# Reading a Binder Interface, Edit by Edit

The target is the Activator of Hsp90 ATPase homolog 1-like protein, from Bacteria.

Target sequence: MFHDFELKGVSKDGEALTLEFVIPWGQVWNPVVLEYQIIVELSGCRDLLCEFFVFKDYEANKSKPLALQETEKRITNDPQTLAKLGLEVQSYTYTTPDIYVLHCNSSKEIAGGELTFTVTDYQIFNDNGEPLTLGKLKQWASQWWDSIQEMWDEQKK

Starting binder sequence: SNSPEEELKLLKNEALEAYRLIYEARKAAEKYADDPEEVARRIDKAVEELMKLKEKYSKKIDDKEAAIKIRHKHYSYLFNLARIVLQ

Predicted starting complex, target first:
Amino acid sequence: MFHDFELKGVSKDGEALTLEFVIPWGQVWNPVVLEYQIIVELSGCRDLLCEFFVFKDYEANKSKPLALQETEKRITNDPQTLAKLGLEVQSYTYTTPDIYVLHCNSSKEIAGGELTFTVTDYQIFNDNGEPLTLGKLKQWASQWWDSIQEMWDEQKK
Amino acid sequence: SNSPEEELKLLKNEALEAYRLIYEARKAAEKYADDPEEVARRIDKAVEELMKLKEKYSKKIDDKEAAIKIRHKHYSYLFNLARIVLQ
């Protein structure tokens, strides 16, 4: 559902957590023209933690196969640090009733990470403050995927 | 040098080709979920193809910083996929 959403903003006030995402290029055929923002407001959020992996000597090793590159694990629960990691949601895991883990890659010089938090309720909004349903987001993801398939098919010609 | 429109088209095309490699690696991870060695081979192959793709487009693209960010995003995706699936 949240594939390729890039985390741009994080704020936490008590158990209220707000995540700001930018929607991936696939829902915008011209990535220079539109960046569309999604706001997720979460409640009952405890135990916010991000475990992320930093490539050792990335610049010196970036020509090597990925399986041969070493990483170092880092940990943070600071919202301002999280917002700077360039995390992009790749998948998620829901364990026990309230625990979510977002598995993320990154647009920065890190190898990605896992953002873990508890949540009892959530609401999703567009950048105009209007509520969005999961059904609407699923529709957008499906349209984006169809567009990608069309573009790949055109490249074969 | 490229016009801004030509540069955007090149960045978009490299990203699109890279995304196909990512998609195929993800599908291989799903198909071979019970065979972590096969998944590792498929991910390593995708990384090799990304390196070739980087070389192909590095000759054409003027804005190296934008290209580096796109490429790193895709490398990070494959690393994270391997970590999730193989652990």

Nothing here comes from a lab measurement: the structures are predicted, and each edit's effect is called from how a structure prediction model rates the interface.

## The strand at F53 and the corner at L66

The starting design is the first current lead. The first mutant carries four edits: N13D in helix 1, M51D in helix 2, R83M in helix 3 and Q87R in the tail after it. With these, the binder likely ranks above the current lead, and the mutant takes its place. In the old model, binder M51 rests on target S63. D51 instead reaches P65 and L66, and its side chain hydrogen-bonds to the backbone of L66 and A67. Binder R83 pairs with target E114 and lies against F53; M83 keeps the packing without the charge, while R87 now forms a salt bridge with E114. Residue 13 only grazes Q155 either way. The new polar contacts plausibly help, but the whole pose shifts and the four edits arrive together, so none can be credited alone.

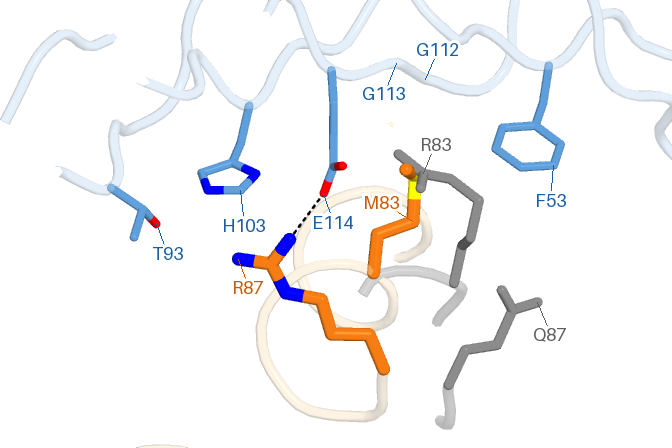
Close-up of R83M and Q87R near target residues F53, T93, H103, G112, G113 and E114, with the old side chains in gray, the new ones in orange and the target in blue. In every panel, a dashed line is a polar contact in that particular model; the description keeps to bonds found in a majority of the models.

## The tryptophan helix, L66 and K108

The next mutant makes three edits in helix 1, L16E, Y19R and Y23M, and one in helix 3, M83Y. If I had to sum up the set in a word, it'd be worse, and by a large predicted margin; the current lead stays. In that lead, L16 packs against target M151, W152 and Q155, Y19 against W144, and Y23 against W145 and W152. M83 lies on F53 and E114. The model cannot place the mutant with confidence, so its new contacts can't be read. A likely reason is that E16 puts a charge where a greasy side chain met M151 and W152, though the other edits may share the blame.

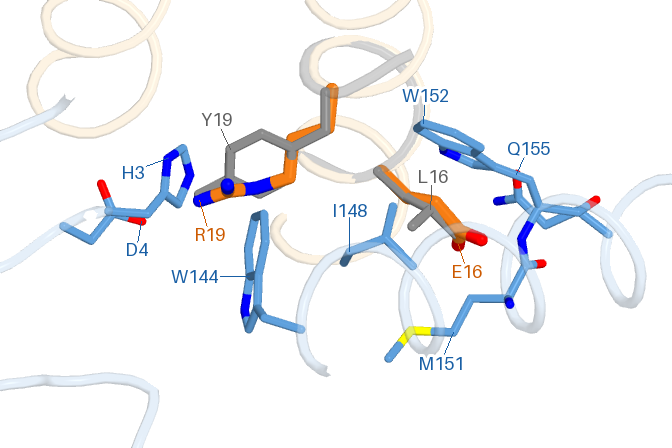
Close-up of L16E and Y19R laid onto the earlier pose, with target residues H3, D4, W144, I148, M151, W152 and Q155.

The binder is next changed by a single edit in helix 2, L50→M. What follows for predicted binding is severe impairment, and the current lead stays. L50 packs on target L66; M50 makes no lasting contact with the target. Both side chains are hydrophobic, so the lost contact may reflect their different shapes. One small contact hardly accounts for so large a fall.

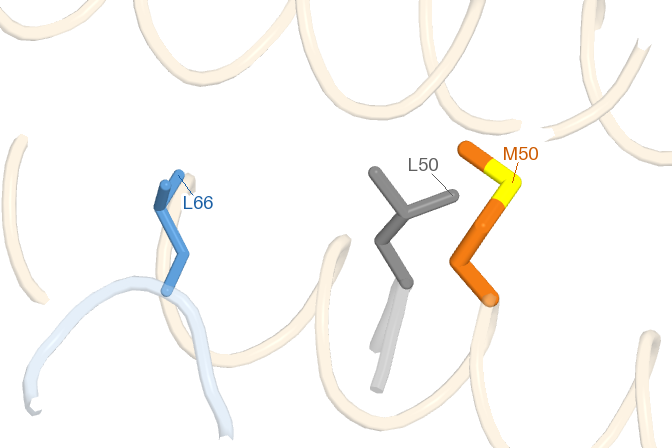
Close-up of L50M beside target residue L66.

Another single edit follows, K69→E in helix 3. With it, the binder likely ranks above the current lead, and E69 is carried forward. K69 does little more than brush target Y58, whereas E69 lies against K108. The simplest inference is charge: a glutamate suits a lysine neighbor better than another lysine does.

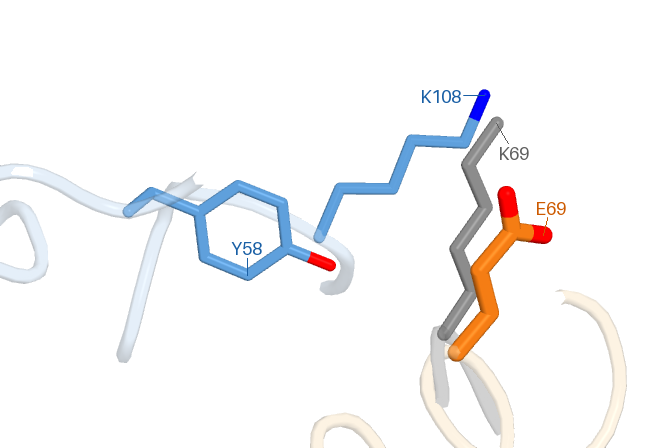
Close-up of K69E with target residues Y58 and K108.

## The H3–D4 loop and the Y58 helix

The next mutant pairs Y23W in helix 1 with Y77A in helix 3. In a word, I'd expect it to be worse, and far worse at that, so the current lead stays. W23 still packs on target W145 and W152, as Y23 does. The visible loss is at 77, where the tyrosine packs on H3 and N105 and hydrogen-bonds to D4, while A77 only grazes N105. Alanine is probably too small to fill that place, and it has no polar group to offer D4. The two edits aren't separated, so this remains a reading of the contacts.

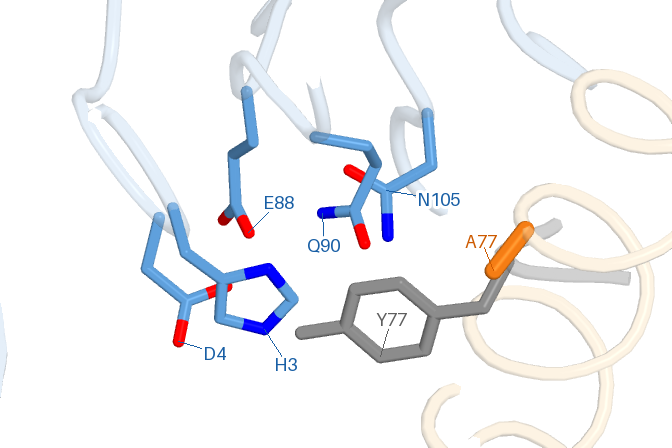
Close-up of Y77A with target residues H3, D4, E88, Q90 and N105.

Four edits now change the binder together: R26M in helix 1, and H72L, Y75F and N80Y in helix 3. What follows for predicted binding is a large impairment, and the current lead is unchanged. There, R26 packs on target W145. H72 nestles among F55, Y58, K62 and L66, with Y75 also on F55 and L66. N80 touches H103 and C104, its side chain hydrogen-bonding to the C104 backbone. The mutant has no trustworthy placement. The much larger tyrosine at 80 may crowd a spot that holds an asparagine, but the set can't be untangled.

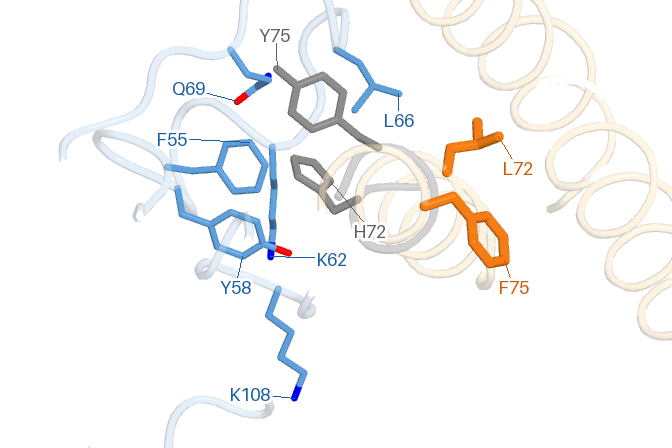
Close-up of H72L and Y75F laid onto the earlier pose, with target residues F55, Y58, K62, L66, Q69 and K108.

Next come two neighbors in helix 1, E14F and A15I. With both, the binder likely ranks above the current lead and becomes the new one. Neither position has a lasting target contact before or after, so direct contact doesn't explain the gain. Changes do appear elsewhere: E69 forms a salt bridge with target K108, and the R71 side chain hydrogen-bonds to the backbone of K62 and K64. Some contacts around L66 and A67 disappear. Why these two edits help is left open.

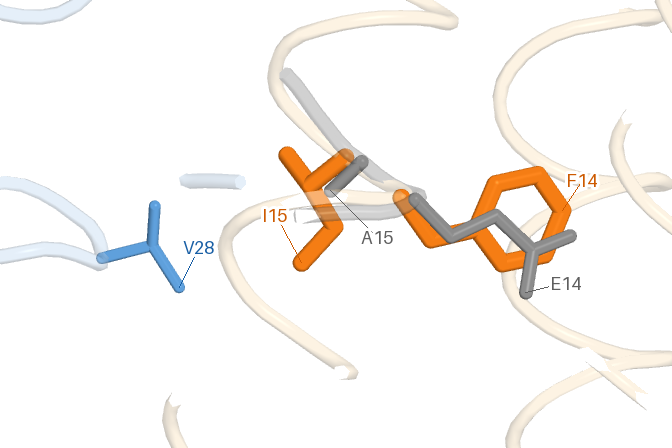
Close-up of E14F and A15I, with target residue V28.

The next mutant combines D51S in helix 2 with H72L, F79L and M83R in helix 3. Worse is the word I'd choose, by a large predicted margin, and the current lead stays. In it, D51 packs on target P65 and L66 and hydrogen-bonds to the L66 backbone. H72 keeps its packing and adds a hydrogen bond to Q69; F79 rests on F53 and A111, and M83 on F53. No confident arrangement emerges for the mutant. One plausible cost is that leucine at 72 cannot hydrogen-bond to Q69, but four changes at once forbid a verdict on any of them.

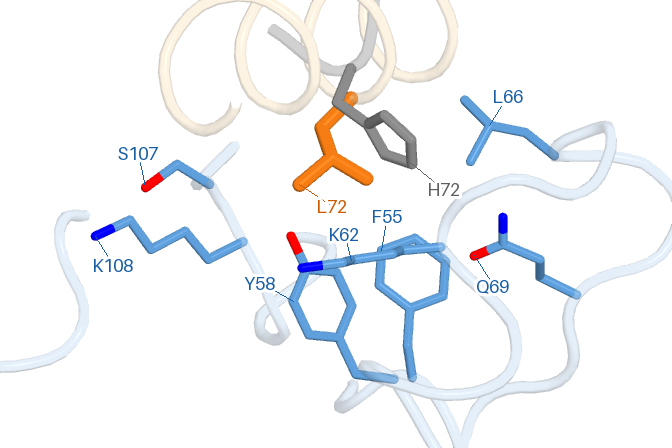
Close-up of H72L with target residues F55, Y58, K62, L66, Q69, S107 and K108.

Now the binder is altered by R26M in helix 1, D51F in helix 2, and K73F and Y77H in helix 3. For predicted binding this means strong impairment, and the current lead holds. Its R26 hydrogen-bonds to target Q90, K73 forms a salt bridge with E88, and Y77 packs on H3, Q90 and N105 while bonding to D4. D51 has the L66 contacts already described. The mutant's pose is too uncertain to read. Phenylalanine carries no charge, so F73 cannot replace the salt bridge to E88; that is a likely contributor, not an isolated cause.

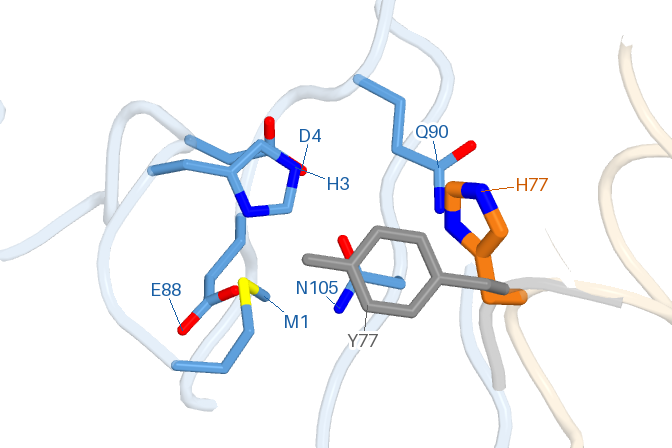
Close-up of Y77H laid onto the earlier pose, with target residues M1, H3, D4, E88, Q90 and N105.

## The backbone from K62 to L66

The following mutant holds V47M and D51E in helix 2 with R71Y and N80E in helix 3. With these, the binder likely ranks far below the current lead, which stays. V47 packs on target L66, but M47 finds no lasting contact. E51 keeps P65 and loses the hydrogen bond to the L66 backbone. Y71 still packs on L66 and bonds to its backbone, yet gives up R71's bonds to the backbone of K62 and K64. E80 remains on H103 and C104 but trades the C104 backbone for that of G113, close to E114. Two like charges near each other are a probable penalty, among several losses.

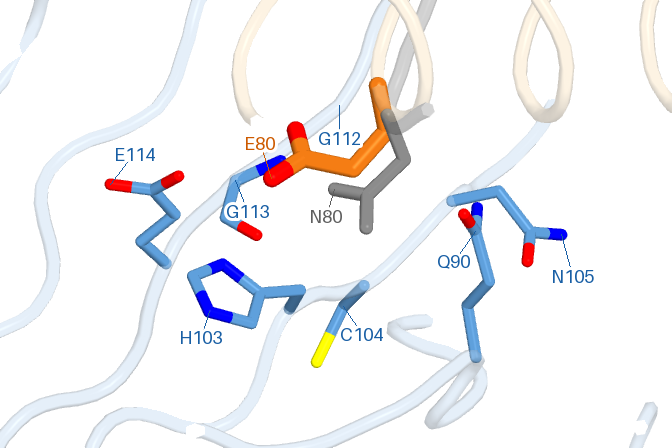
Close-up of N80E with target residues Q90, H103, C104, N105, G112, G113 and E114.

Next is a clean test in helix 2, D51→V alone. If I had to sum it up in a word, it'd be worse, with a large predicted drop, and D51 stays in the current lead. V51 still touches target L66 but loses P65 and the hydrogen bond to the L66 backbone. Valine's side chain has no polar group, which likely explains much of the effect. Contacts from R26, V47 and S76 vanish too.

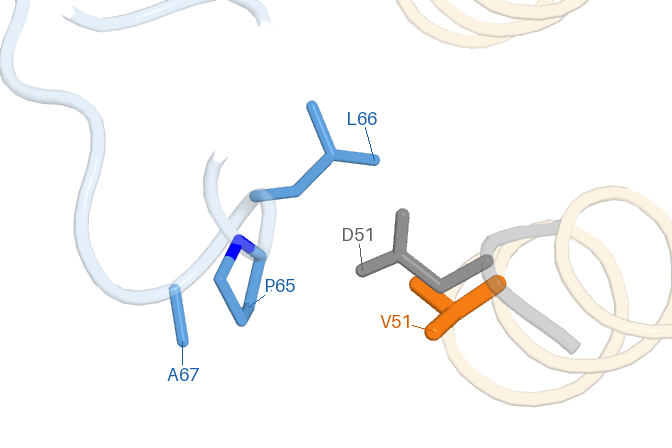
Close-up of D51V with target residues P65, L66 and A67.

Helix 2 is also changed by L50→G, again alone. The expected result is severe impairment, and the current lead stays. Here L50 barely reaches target L66, so lost contact is a thin explanation. Glycine is known to loosen helices, which may be why the model no longer settles on a confident pose.

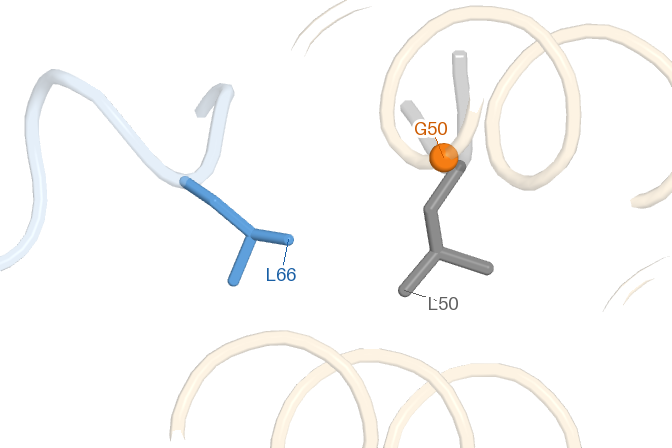
Close-up of L50G laid onto the earlier pose, with target residue L66.

Two edits follow: Y23V in helix 1 and R71L in helix 3. With them, the binder likely ranks below the current lead, a plain loss rather than a large one, and neither is kept. V23 still packs on target W145 and W152. L71 still packs on L66, but the hydrogen bonds from R71 to the backbone of K62 and K64 are gone. A leucine side chain can't make them, a reasonable though unisolated explanation.

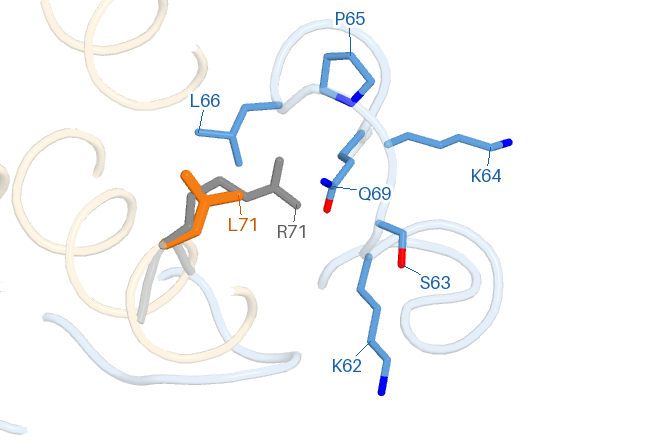
Close-up of R71L with target residues K62, S63, K64, P65, L66 and Q69.

## Q155, Q90 and the return to F53

The next mutant enlarges two hydrophobic residues, L16F in helix 1 and V47F in helix 2. My word for it is worse, a plain predicted loss, and the current lead remains. L16 packs on target M151, W152 and Q155, and its own backbone hydrogen-bonds to W152. F16 keeps only M151, and F47 merely skims L66. The bulkier rings probably fit less well here, though which one costs more is unknown.

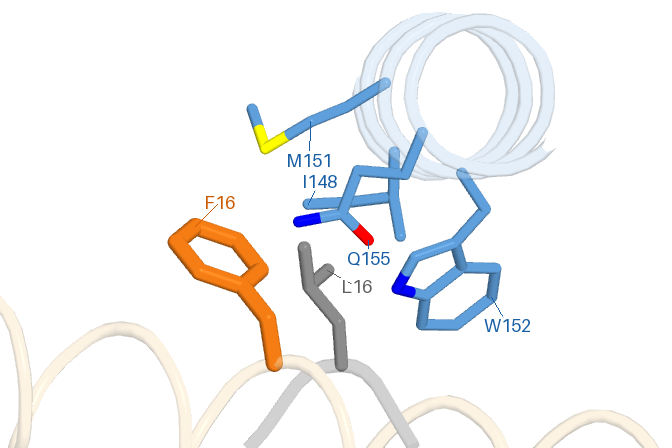
Close-up of L16F with target residues I148, M151, W152 and Q155.

Now D13Y in helix 1 joins R71N, K73T and M83K in helix 3. What follows for predicted binding is strong impairment, and the current lead stands. Its D13 hydrogen-bonds to target Q155, R71 holds the K62 and K64 backbone, K73 pairs with E88, and M83 packs on F53. The mutant lacks a dependable pose. Threonine is uncharged, so losing the E88 salt bridge is a likely part of the cost.

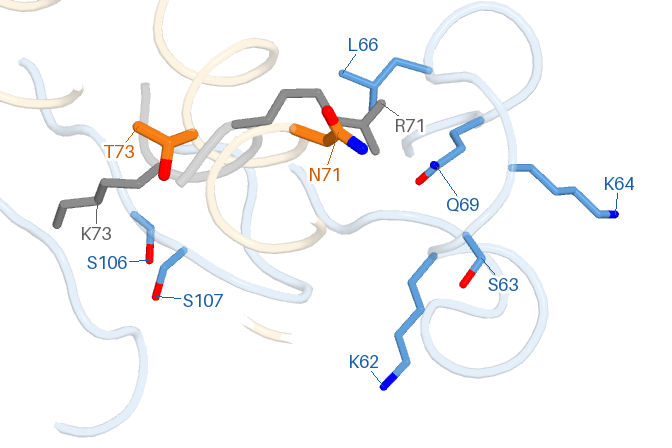
Close-up of R71N and K73T with target residues K62, S63, K64, L66, Q69, S106 and S107.

The next pair is R26F in helix 1 and K54R in helix 2. With both, the binder likely ranks far below the current lead, so neither is kept. R26 hydrogen-bonds to target Q90, while K54 just grazes S63. Phenylalanine cannot make a side-chain hydrogen bond to Q90, which may matter more than the milder lysine-to-arginine swap. The model gives no confident pose to confirm it.

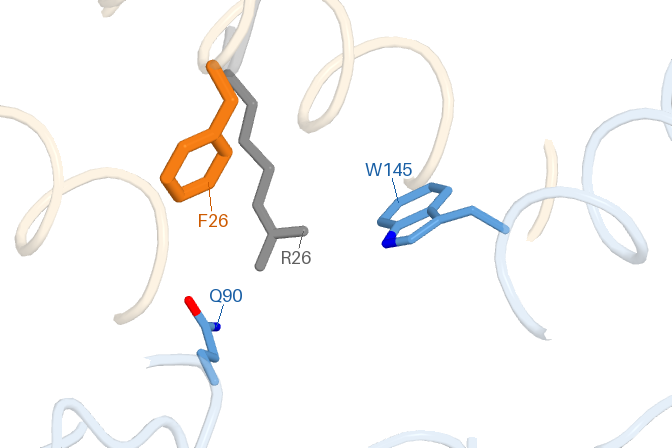
Close-up of R26F laid onto the earlier pose, with target residues Q90 and W145.

Another pair follows, D13E in helix 1 and F79M in helix 3. In a word, worse: a plain predicted loss, leaving the current lead in place. E13 only grazes target Q155, where D13 hydrogen-bonds to it. M79 still packs on F53 and A111, and S76 loses its bond to N105. Glutamate has the same charge as aspartate but is longer, so length may matter at 13; the paired edit keeps that tentative.

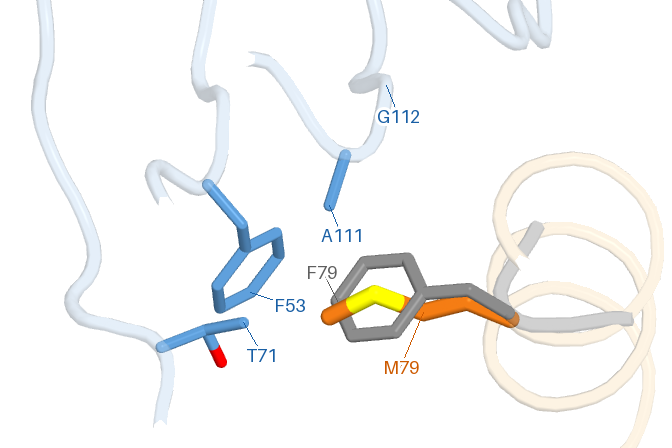
Close-up of F79M with target residues F53, T71, A111 and G112.

## The best design and what this target wants

The overall best is the mutant that brought in E14F and A15I, on top of N13D, M51D, R83M, Q87R and K69E. It is predicted to rank far above the starting design.

Best binder sequence: SNSPEEELKLLKDFILEAYRLIYEARKAAEKYADDPEEVARRIDKAVEELDKLKEKYSKKIDDKEAAIEIRHKHYSYLFNLAMIVLR

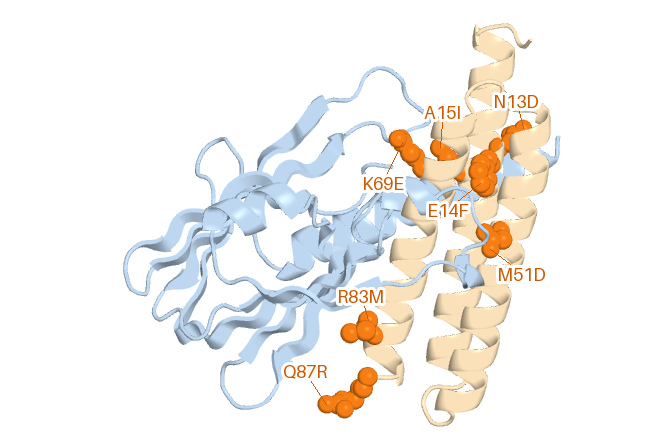
The whole final complex, with the target in pale blue, the binder in pale orange, and the side chains that differ from the start as orange spheres.

The predictions favor a binder with three kinds of contact. Against the target's tryptophan helix, L16, Y19 and Y23 supply hydrophobic and aromatic packing. Charge at 16 is best avoided, and phenylalanine there looks no better, although both were tried alongside other edits. Position 23 keeps its tryptophan contacts as W or V, so its exact preference is unsettled.

Around L66, the clearest lessons come from single edits: keep L50 and D51. The aspartate's reach to the L66 backbone seems valuable, and V51 loses it. V47 and R71 support the same corner, but their replacements always came in groups.

Across the strands and loops, polar partners need matching. E69 suits K108, as a single edit shows. K73 suits E88, R26 suits Q90, and Y77 joins packing on H3 with a hydrogen bond to D4. N80 fits beside H103 and C104, where an added negative charge would sit near E114. F79 and M83 cover F53, and H72 and Y75 cover F55. The advice for these, E69 aside, rests on combined edits: preserve them together, and test them singly before blaming any one. F14 and I15 are worth keeping as a pair, even though their contacts don't say why.